# Shaping a nanobody against a glutaredoxin

The target is a glutaredoxin from an unclassified Caudoviricetes virus: MCYTLRADALFFMFEIYSKTGCGYCDRLMEFMDSRGIEYTEKKLGEDFIVEEFVNTFGRGSTFPRVKHDGELIGGMRETVLFLKQNNYV

The starting nanobody, numbered sequentially along its chain, is: QVQLQESGGGLVQAGSSLRLACAATGSSVSDYDIGWYRQAPGKQRGMVAIIMFGGITFYADSVKGRFTISRDNAKNTVYLQMNSLKPEDTATYYCHAESEGSYGLDSTEYGYWGQGTQVTVSS

All structures and changes in binding here come from computation, not measurement.

## 1. Position 58

The binder's F58, in CDR2, rests against F31 on a target helix. How would F to M at position 58 change predicted engagement with the target?

It leaves engagement about the same. M58 lies against the target's R27 instead, so a long, flexible side chain seems able to replace the ring. The starting sequence remains the working design.

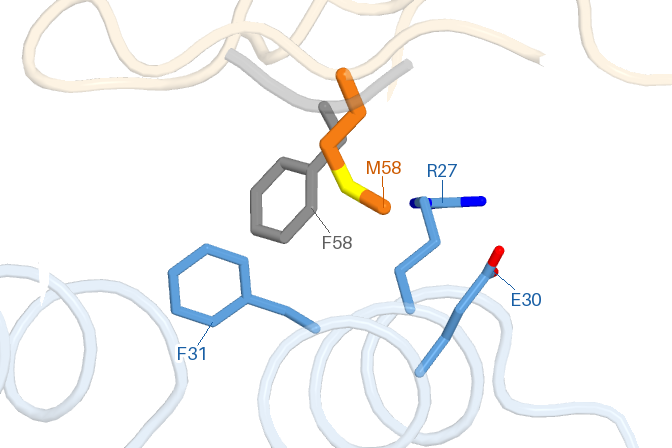
F to M at position 58 near the target's R27, E30 and F31, with the old side chain gray, the new one orange and target residues blue. The close-ups each come from a single predicted structure, whose polar contacts are dashed; a bond that most other predictions lack is treated as absent in the text.

## 2. Position 103

In CDR3, Y103 nestles against the target's C22, G23, Y24 and F63. It hydrogen-bonds to the G23 backbone and pairs backbone to backbone with F63. Does Y to L at position 103 leave predicted binding unchanged?

No, it falls sharply, and the mutant has no reliable modelled placement. Leucine lacks both the flat ring and the hydroxyl, so being hydrophobic is apparently not enough here. Y103 stays.

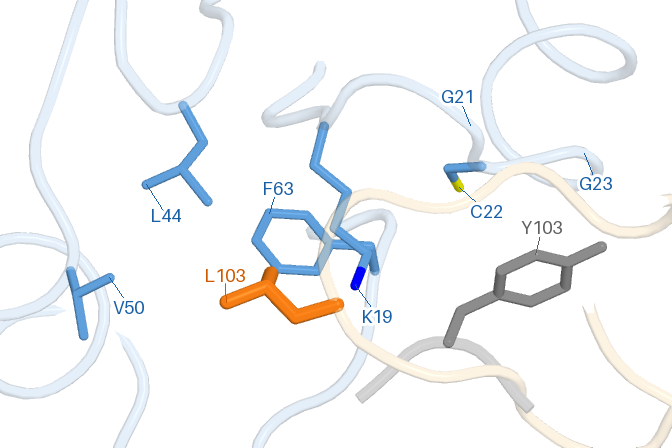
Y to L at position 103, overlaid on the earlier pose, near the target's C22, G23 and F63.

## 3. Position 103

With the same tyrosine against the target's C22, G23, Y24 and F63, is the predicted effect of Y to K at position 103 enhancing, neutral or detrimental?

Detrimental, and again the pose is uncertain. Lysine has reach, but a thin, charged chain probably cannot fill the space as a ring does. The mutation is dropped.

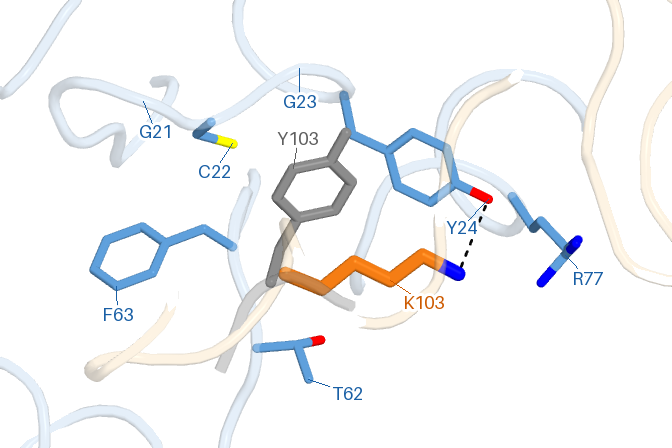
Y to K at position 103 beside the target's C22, G23, Y24 and F63.

## 4. Positions 31, 58 and 101

This mutant combines D to P at position 31 in CDR1, F to L at position 58 and G to E at position 101 in CDR3. D31 grazes the target's R77, F58 meets its F31, and G101 brushes its T62. What happens to predicted affinity?

There is no discernible effect. The P31 backbone hydrogen-bonds to R77, L58 keeps the F31 contact, and E101 finds no lasting partner. The binder's L105 gains a backbone hydrogen bond to K19, while its F53 leaves L81 and E100 loses a bond to the R77 backbone. Gains and losses may cancel, and none of the mutations is kept.

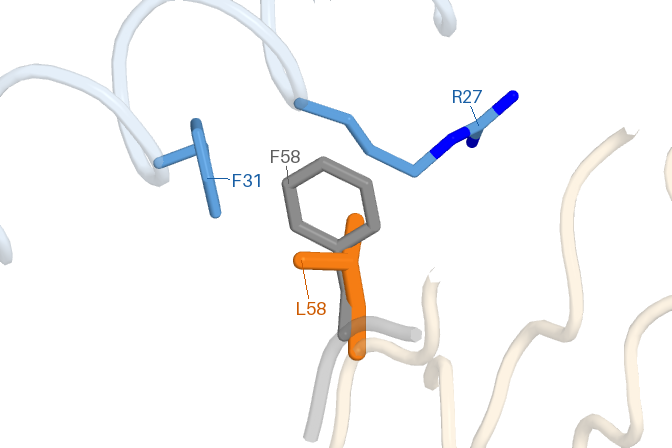
F to L at position 58 with the target's R27 and F31.

## 5. Position 99

S99, in CDR3, only skims the target's Y24. Is predicted binding preserved, improved or reduced following S to T at position 99?

Preserved. T99 is just as peripheral, although the binder's M52 now reaches Y24. The extra methyl group seems to matter little in this setting, and the working design is unchanged.

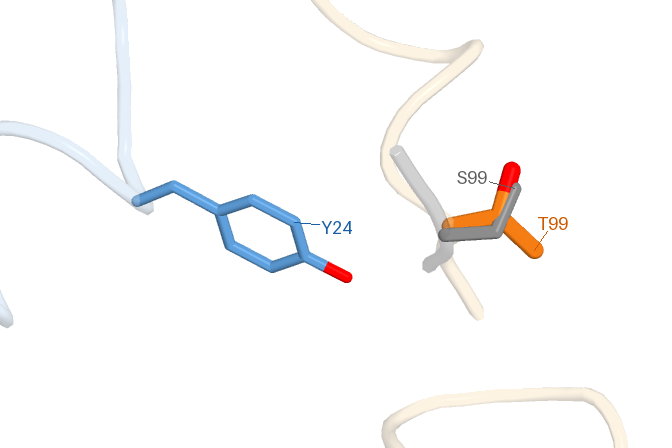
S to T at position 99 next to the target's Y24.

## 6. Positions 99, 102 and 110

In CDR3, S99 skims the target's Y24, S102 has no stable partner, and Y110 leans on the target's loop residue G21. How would S to G at position 99, S to A at position 102 and Y to L at position 110 change predicted engagement?

They weaken it, leaving no dependable pose. Glycine may loosen the loop and leucine may cover G21 poorly, but the effects cannot be separated. The mutant is set aside.

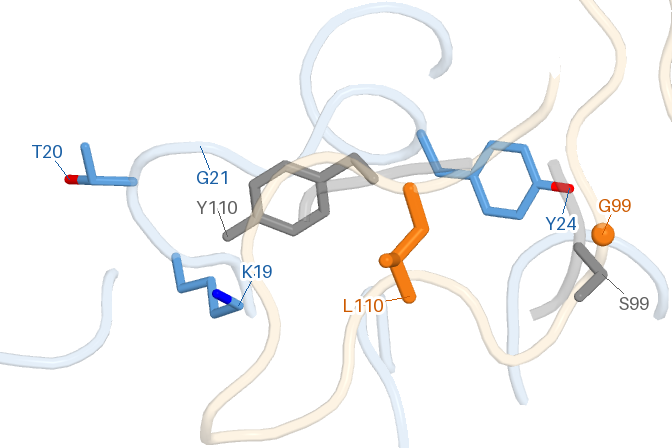
Y to L at position 110 and S to G at position 99 near the target's K19, G21 and Y24.

## 7. Positions 33, 53 and 58

D33, in CDR1, touches and hydrogen-bonds to the target's Y24 and forms a salt bridge with its R77. In CDR2, the binder's F53 lies on R77 and L81, and F58 on F31. Do D to K at position 33, F to N at position 53 and F to H at position 58 leave predicted binding unchanged?

No, it drops steeply, and the complex cannot be modelled with confidence. Lysine brings a positive charge toward R77, while both phenylalanines become more polar. Any of these could hurt, and all are discarded.

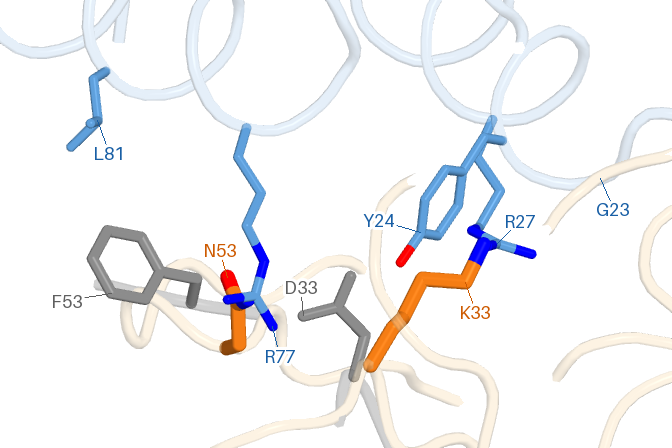
F to N at position 53 and D to K at position 33, overlaid on the earlier pose, near the target's Y24, R77 and L81.

## 8. Position 54

G54, in CDR2, comes just within reach of the target's K84. Would you class G to E at position 54 as enhancing, neutral or detrimental for predicted affinity?

Neutral. E54 lies against L81 and forms a salt bridge with K84, but the cost of pulling water away from the charges may offset the gain. There is evidently room for a side chain, though the working design retains glycine.

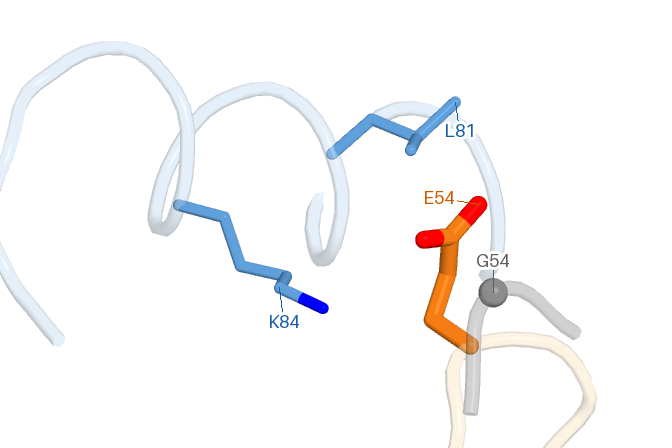
G to E at position 54 with the target's L81 and K84.

## 9. Positions 98, 105 and 110

In CDR3, E98 touches the target's Y24 and makes a salt bridge with R27. L105 fits against the target's V50, F53 and F63, and Y110 meets G21. What do E to W at position 98, L to G at position 105 and Y to H at position 110 do to predicted affinity?

Affinity decreases, and no trustworthy pose emerges. Losing the charge pair or leaving the hydrophobic patch bare could each explain it. The mutant is not kept.

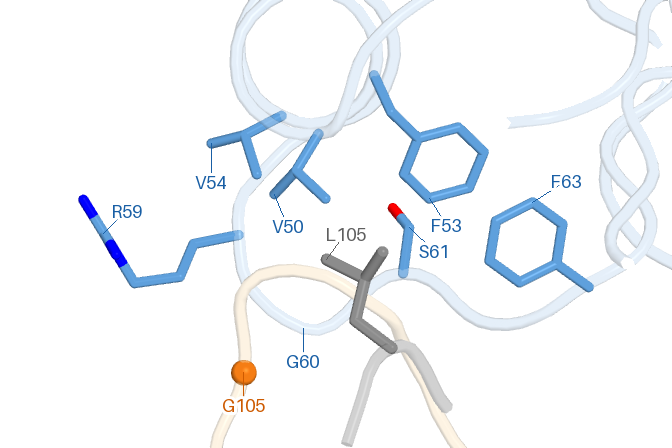
L to G at position 105, overlaid on the earlier pose, facing the target's V50, F53 and F63.

## 10. Positions 56, 101 and 107

I56, in CDR2, sits on the target's helical V80, while G101 and S107 in CDR3 graze T62 and K19 respectively. Is predicted binding preserved, improved or reduced following I to L at position 56, G to R at position 101 and S to P at position 107?

Improved. L56 spans V80 and K84, while R101 and P107 hold no lasting contact. E100 gains the target's T62, and Y103 loses its hydrogen bond to G23. Leucine may fit the helix better and proline may stiffen CDR3, but this mutant cannot apportion credit. All three mutations enter the working design.

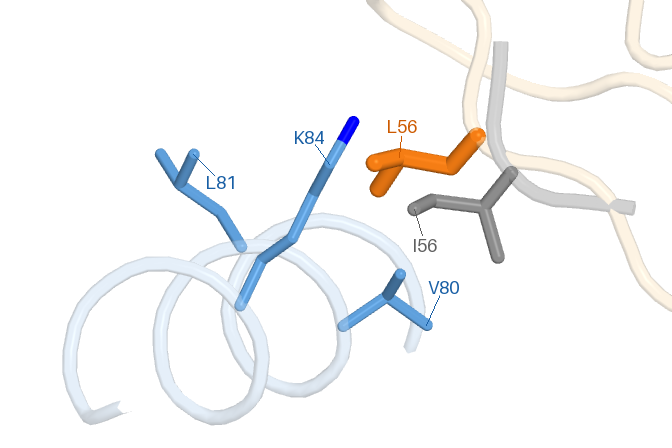
I to L at position 56 against the target's V80, L81 and K84.

## 11. Positions 100, 103 and 105

E100 now touches the target's T62 and sits near the like-charged E78. Y103 still meets C22, G23, Y24 and F63, and L105 covers the patch around V50. How would E to S at position 100, Y to W at position 103 and L to F at position 105 change predicted engagement?

They weaken it greatly, and the placement becomes unreliable. The larger rings may crowd their sites, outweighing any relief of charge repulsion. The working design stands.

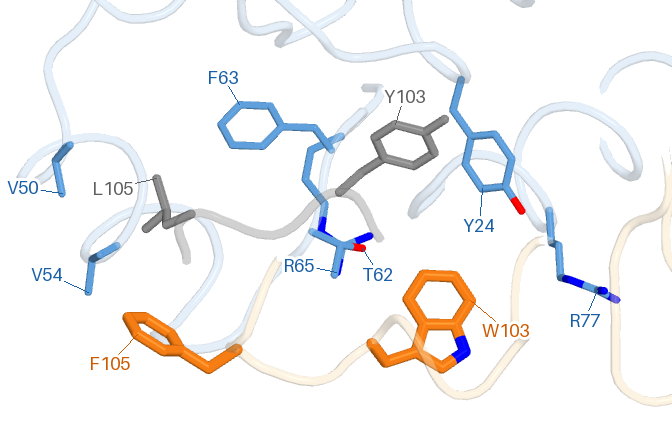
Y to W at position 103 and L to F at position 105, overlaid on the earlier pose, near the target's Y24, V50 and F63.

## 12. Position 99

S99 still only skims the target's Y24. In the present working design, does S to T at position 99 leave predicted binding unchanged?

No, binding goes up. T99 remains marginal, but the binder's F53 gains M76 and V80, and L56 moves from V80 to F31. The D33 salt bridge to R77 and the E100 contact with T62 disappear. Branched threonine may subtly reposition the loops, though the contacts do not settle the cause. T99 is carried forward, a reminder that a mutation's effect can depend on the surrounding sequence.

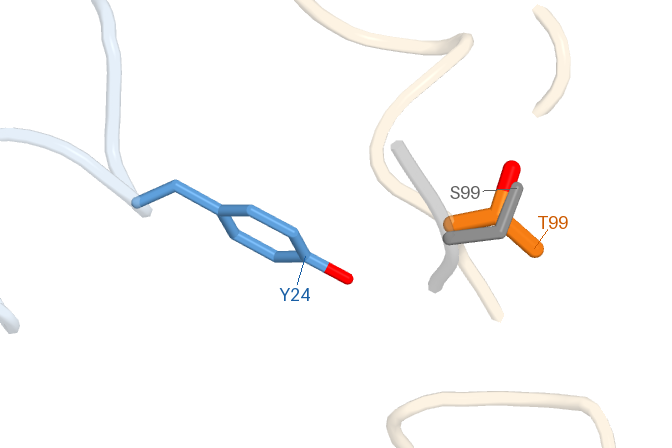
S to T at position 99 beside the target's Y24.

## 13. Position 58

F58 now lies along the target's R27 and E30. Is F to V at position 58 predicted to be enhancing, neutral or detrimental?

Detrimental. V58 touches F31 instead. Despite gains elsewhere, including a hydrogen bond from framework Y37 to R27, the binder's D33 and M52 no longer press on Y24, and its F53 leaves M76. Since methionine was tolerated, as was leucine in combination, valine is probably too short. F58 is retained.

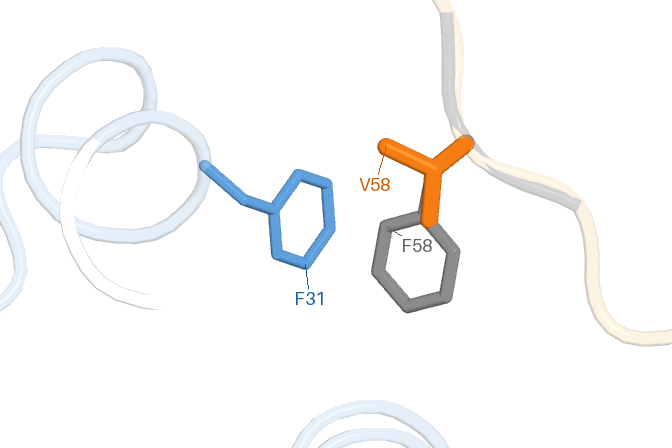
F to V at position 58 near the target's F31, with the old binder overlaid on the new pose.

## 14. Positions 33, 103 and 104

D33 touches and hydrogen-bonds to the target's Y24, Y103 rests on C22, G23 and Y24 while pairing with the F63 backbone, and the G104 backbone bonds to K19. How does predicted affinity respond to D to E at position 33, Y to R at position 103 and G to L at position 104?

It decreases greatly, with no credible pose. Losing Y103 is a likely contributor given the single mutants there, although a longer acid or a bulky replacement for glycine could also interfere. None is kept.

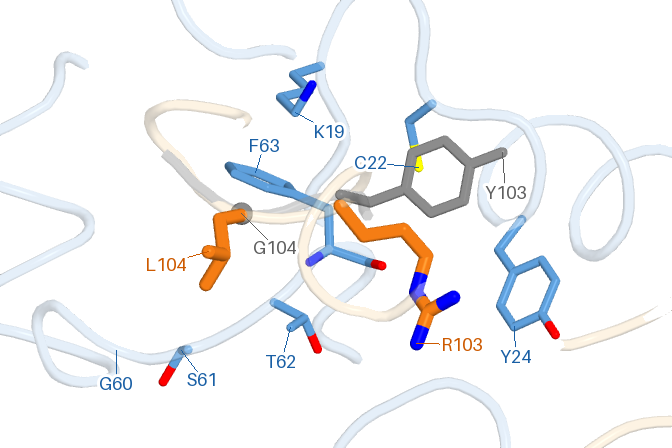
Y to R at position 103 and G to L at position 104 near the target's K19, C22, Y24 and F63.

## 15. Position 54

G54 currently has no consistent contact with the target. Is predicted binding preserved, improved or reduced following G to L at position 54?

Greatly improved. L54 settles onto the target's V80 and L81. The binder's F53 shifts from V80 to Y24, L56 regains V80, and E98 slips off Y24. Glutamate also reached L81 without benefit, which suggests that this helix face rewards nonpolar bulk in particular. L54 joins the working design.

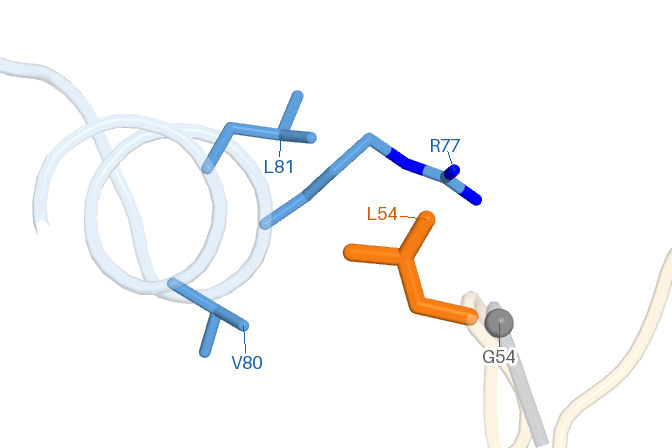
G to L at position 54 with the target's R77, V80 and L81.

## 16. Position 56

L56 bridges the target's F31 and V80. How would L to I at position 56, restoring the original residue, change predicted engagement?

It weakens engagement sharply. I56 has the same partners, but the binder's M52 loses R27 and its F53 loses Y24 and M76, while E98 gains Y24 and Y103 gains F63. Isoleucine branches closer to the backbone and may push its CDR2 neighbors out of position. This supports a role for leucine in the earlier combined gain, and L56 stays.

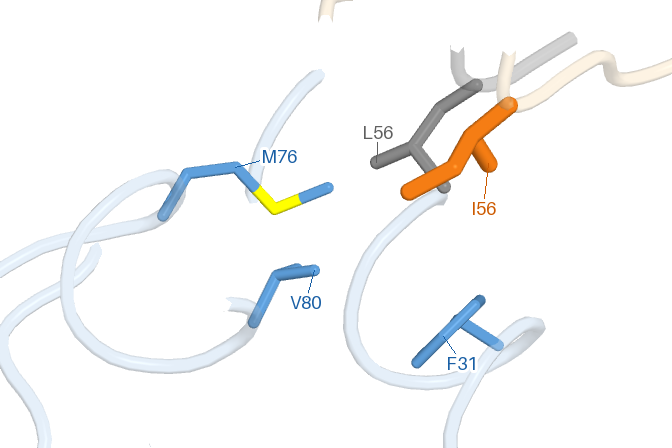
L to I at position 56 among the target's F31, M76 and V80.

## 17. Position 102

S102, in CDR3, has no regular partner on the target. Does S to A at position 102 leave predicted binding unchanged?

Yes, essentially. A102 stays clear of the target too, although Y103 gains a hydrogen bond to R27. The serine hydroxyl seems dispensable, but with no gain the mutation is not adopted.

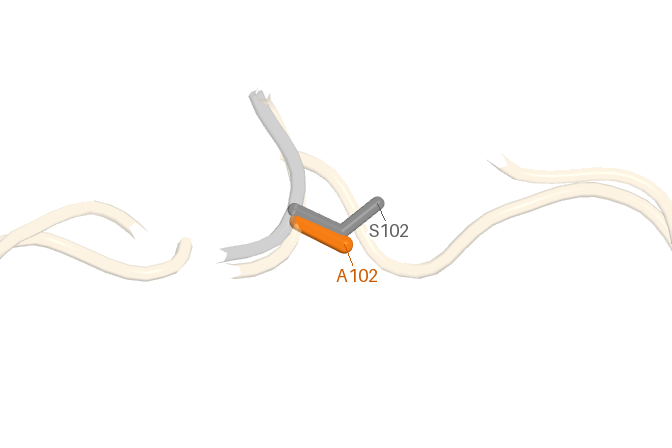
S to A at position 102, with no target residue near enough to be drawn.

## 18. Position 53

The binder's F53 spreads across the target's Y24, M76 and R77. Would F to V at position 53 be enhancing, neutral or detrimental to predicted affinity?

Strongly detrimental. V53 holds only R77, and M52 loses R27. New contacts from L54 to R77 and E98 to Y24 apparently cannot replace the broad ring, so phenylalanine stays.

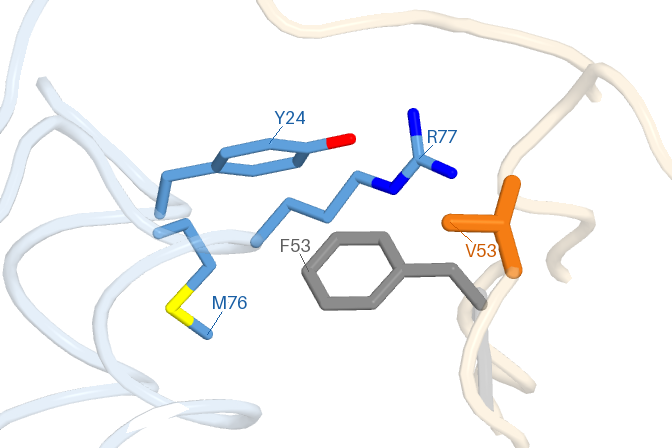
F to V at position 53 facing the target's Y24, M76 and R77.

## What this target wants

The best design is mutant 15, which carries L54, L56, T99, R101 and P107. It has a confidently modelled interface and is predicted to bind far better than the starting nanobody: QVQLQESGGGLVQAGSSLRLACAATGSSVSDYDIGWYRQAPGKQRGMVAIIMFLGLTFYADSVKGRFTISRDNAKNTVYLQMNSLKPEDTATYYCHAETERSYGLDPTEYGYWGQGTQVTVSS

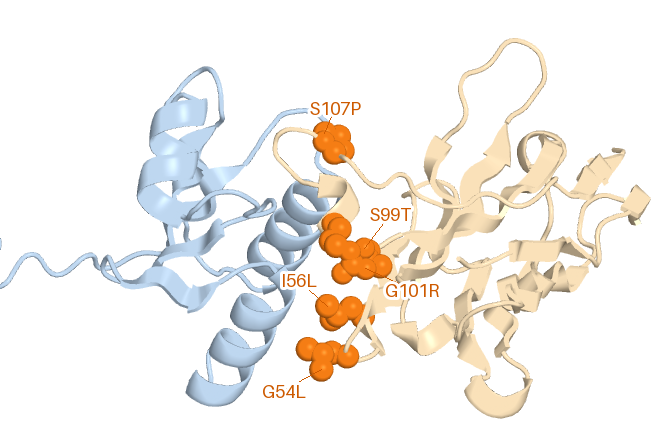
The final complex, with the target pale blue, the binder pale orange and side chains that differ from the start as orange spheres.

The predictions favor a hydrophobic CDR2 laid across the target's helices. They want leucine at position 54 on V80 and L81, leucine at 56 on F31 and V80, and a broad ring at 53 over Y24, M76 and R77. Position 58 suits phenylalanine or another sizeable nonpolar side chain, while I50 and M52 help cover R27.

In CDR3, they favor tyrosine at 103, against the target's C22, G23 and Y24, and threonine at 99 in the later designs. L105 on the target's V50, F53 and F63 looks worth keeping, as do the acids D33 and E100 at Y24 and E98 at R27, although these were changed only in combinations.

The predictions argue against replacing Y103, shrinking positions 53 or 58 to valine, and putting isoleucine at 56. Adding a salt bridge from position 54 brings no predicted gain, whereas covering the nearby nonpolar surface with leucine brings a large one.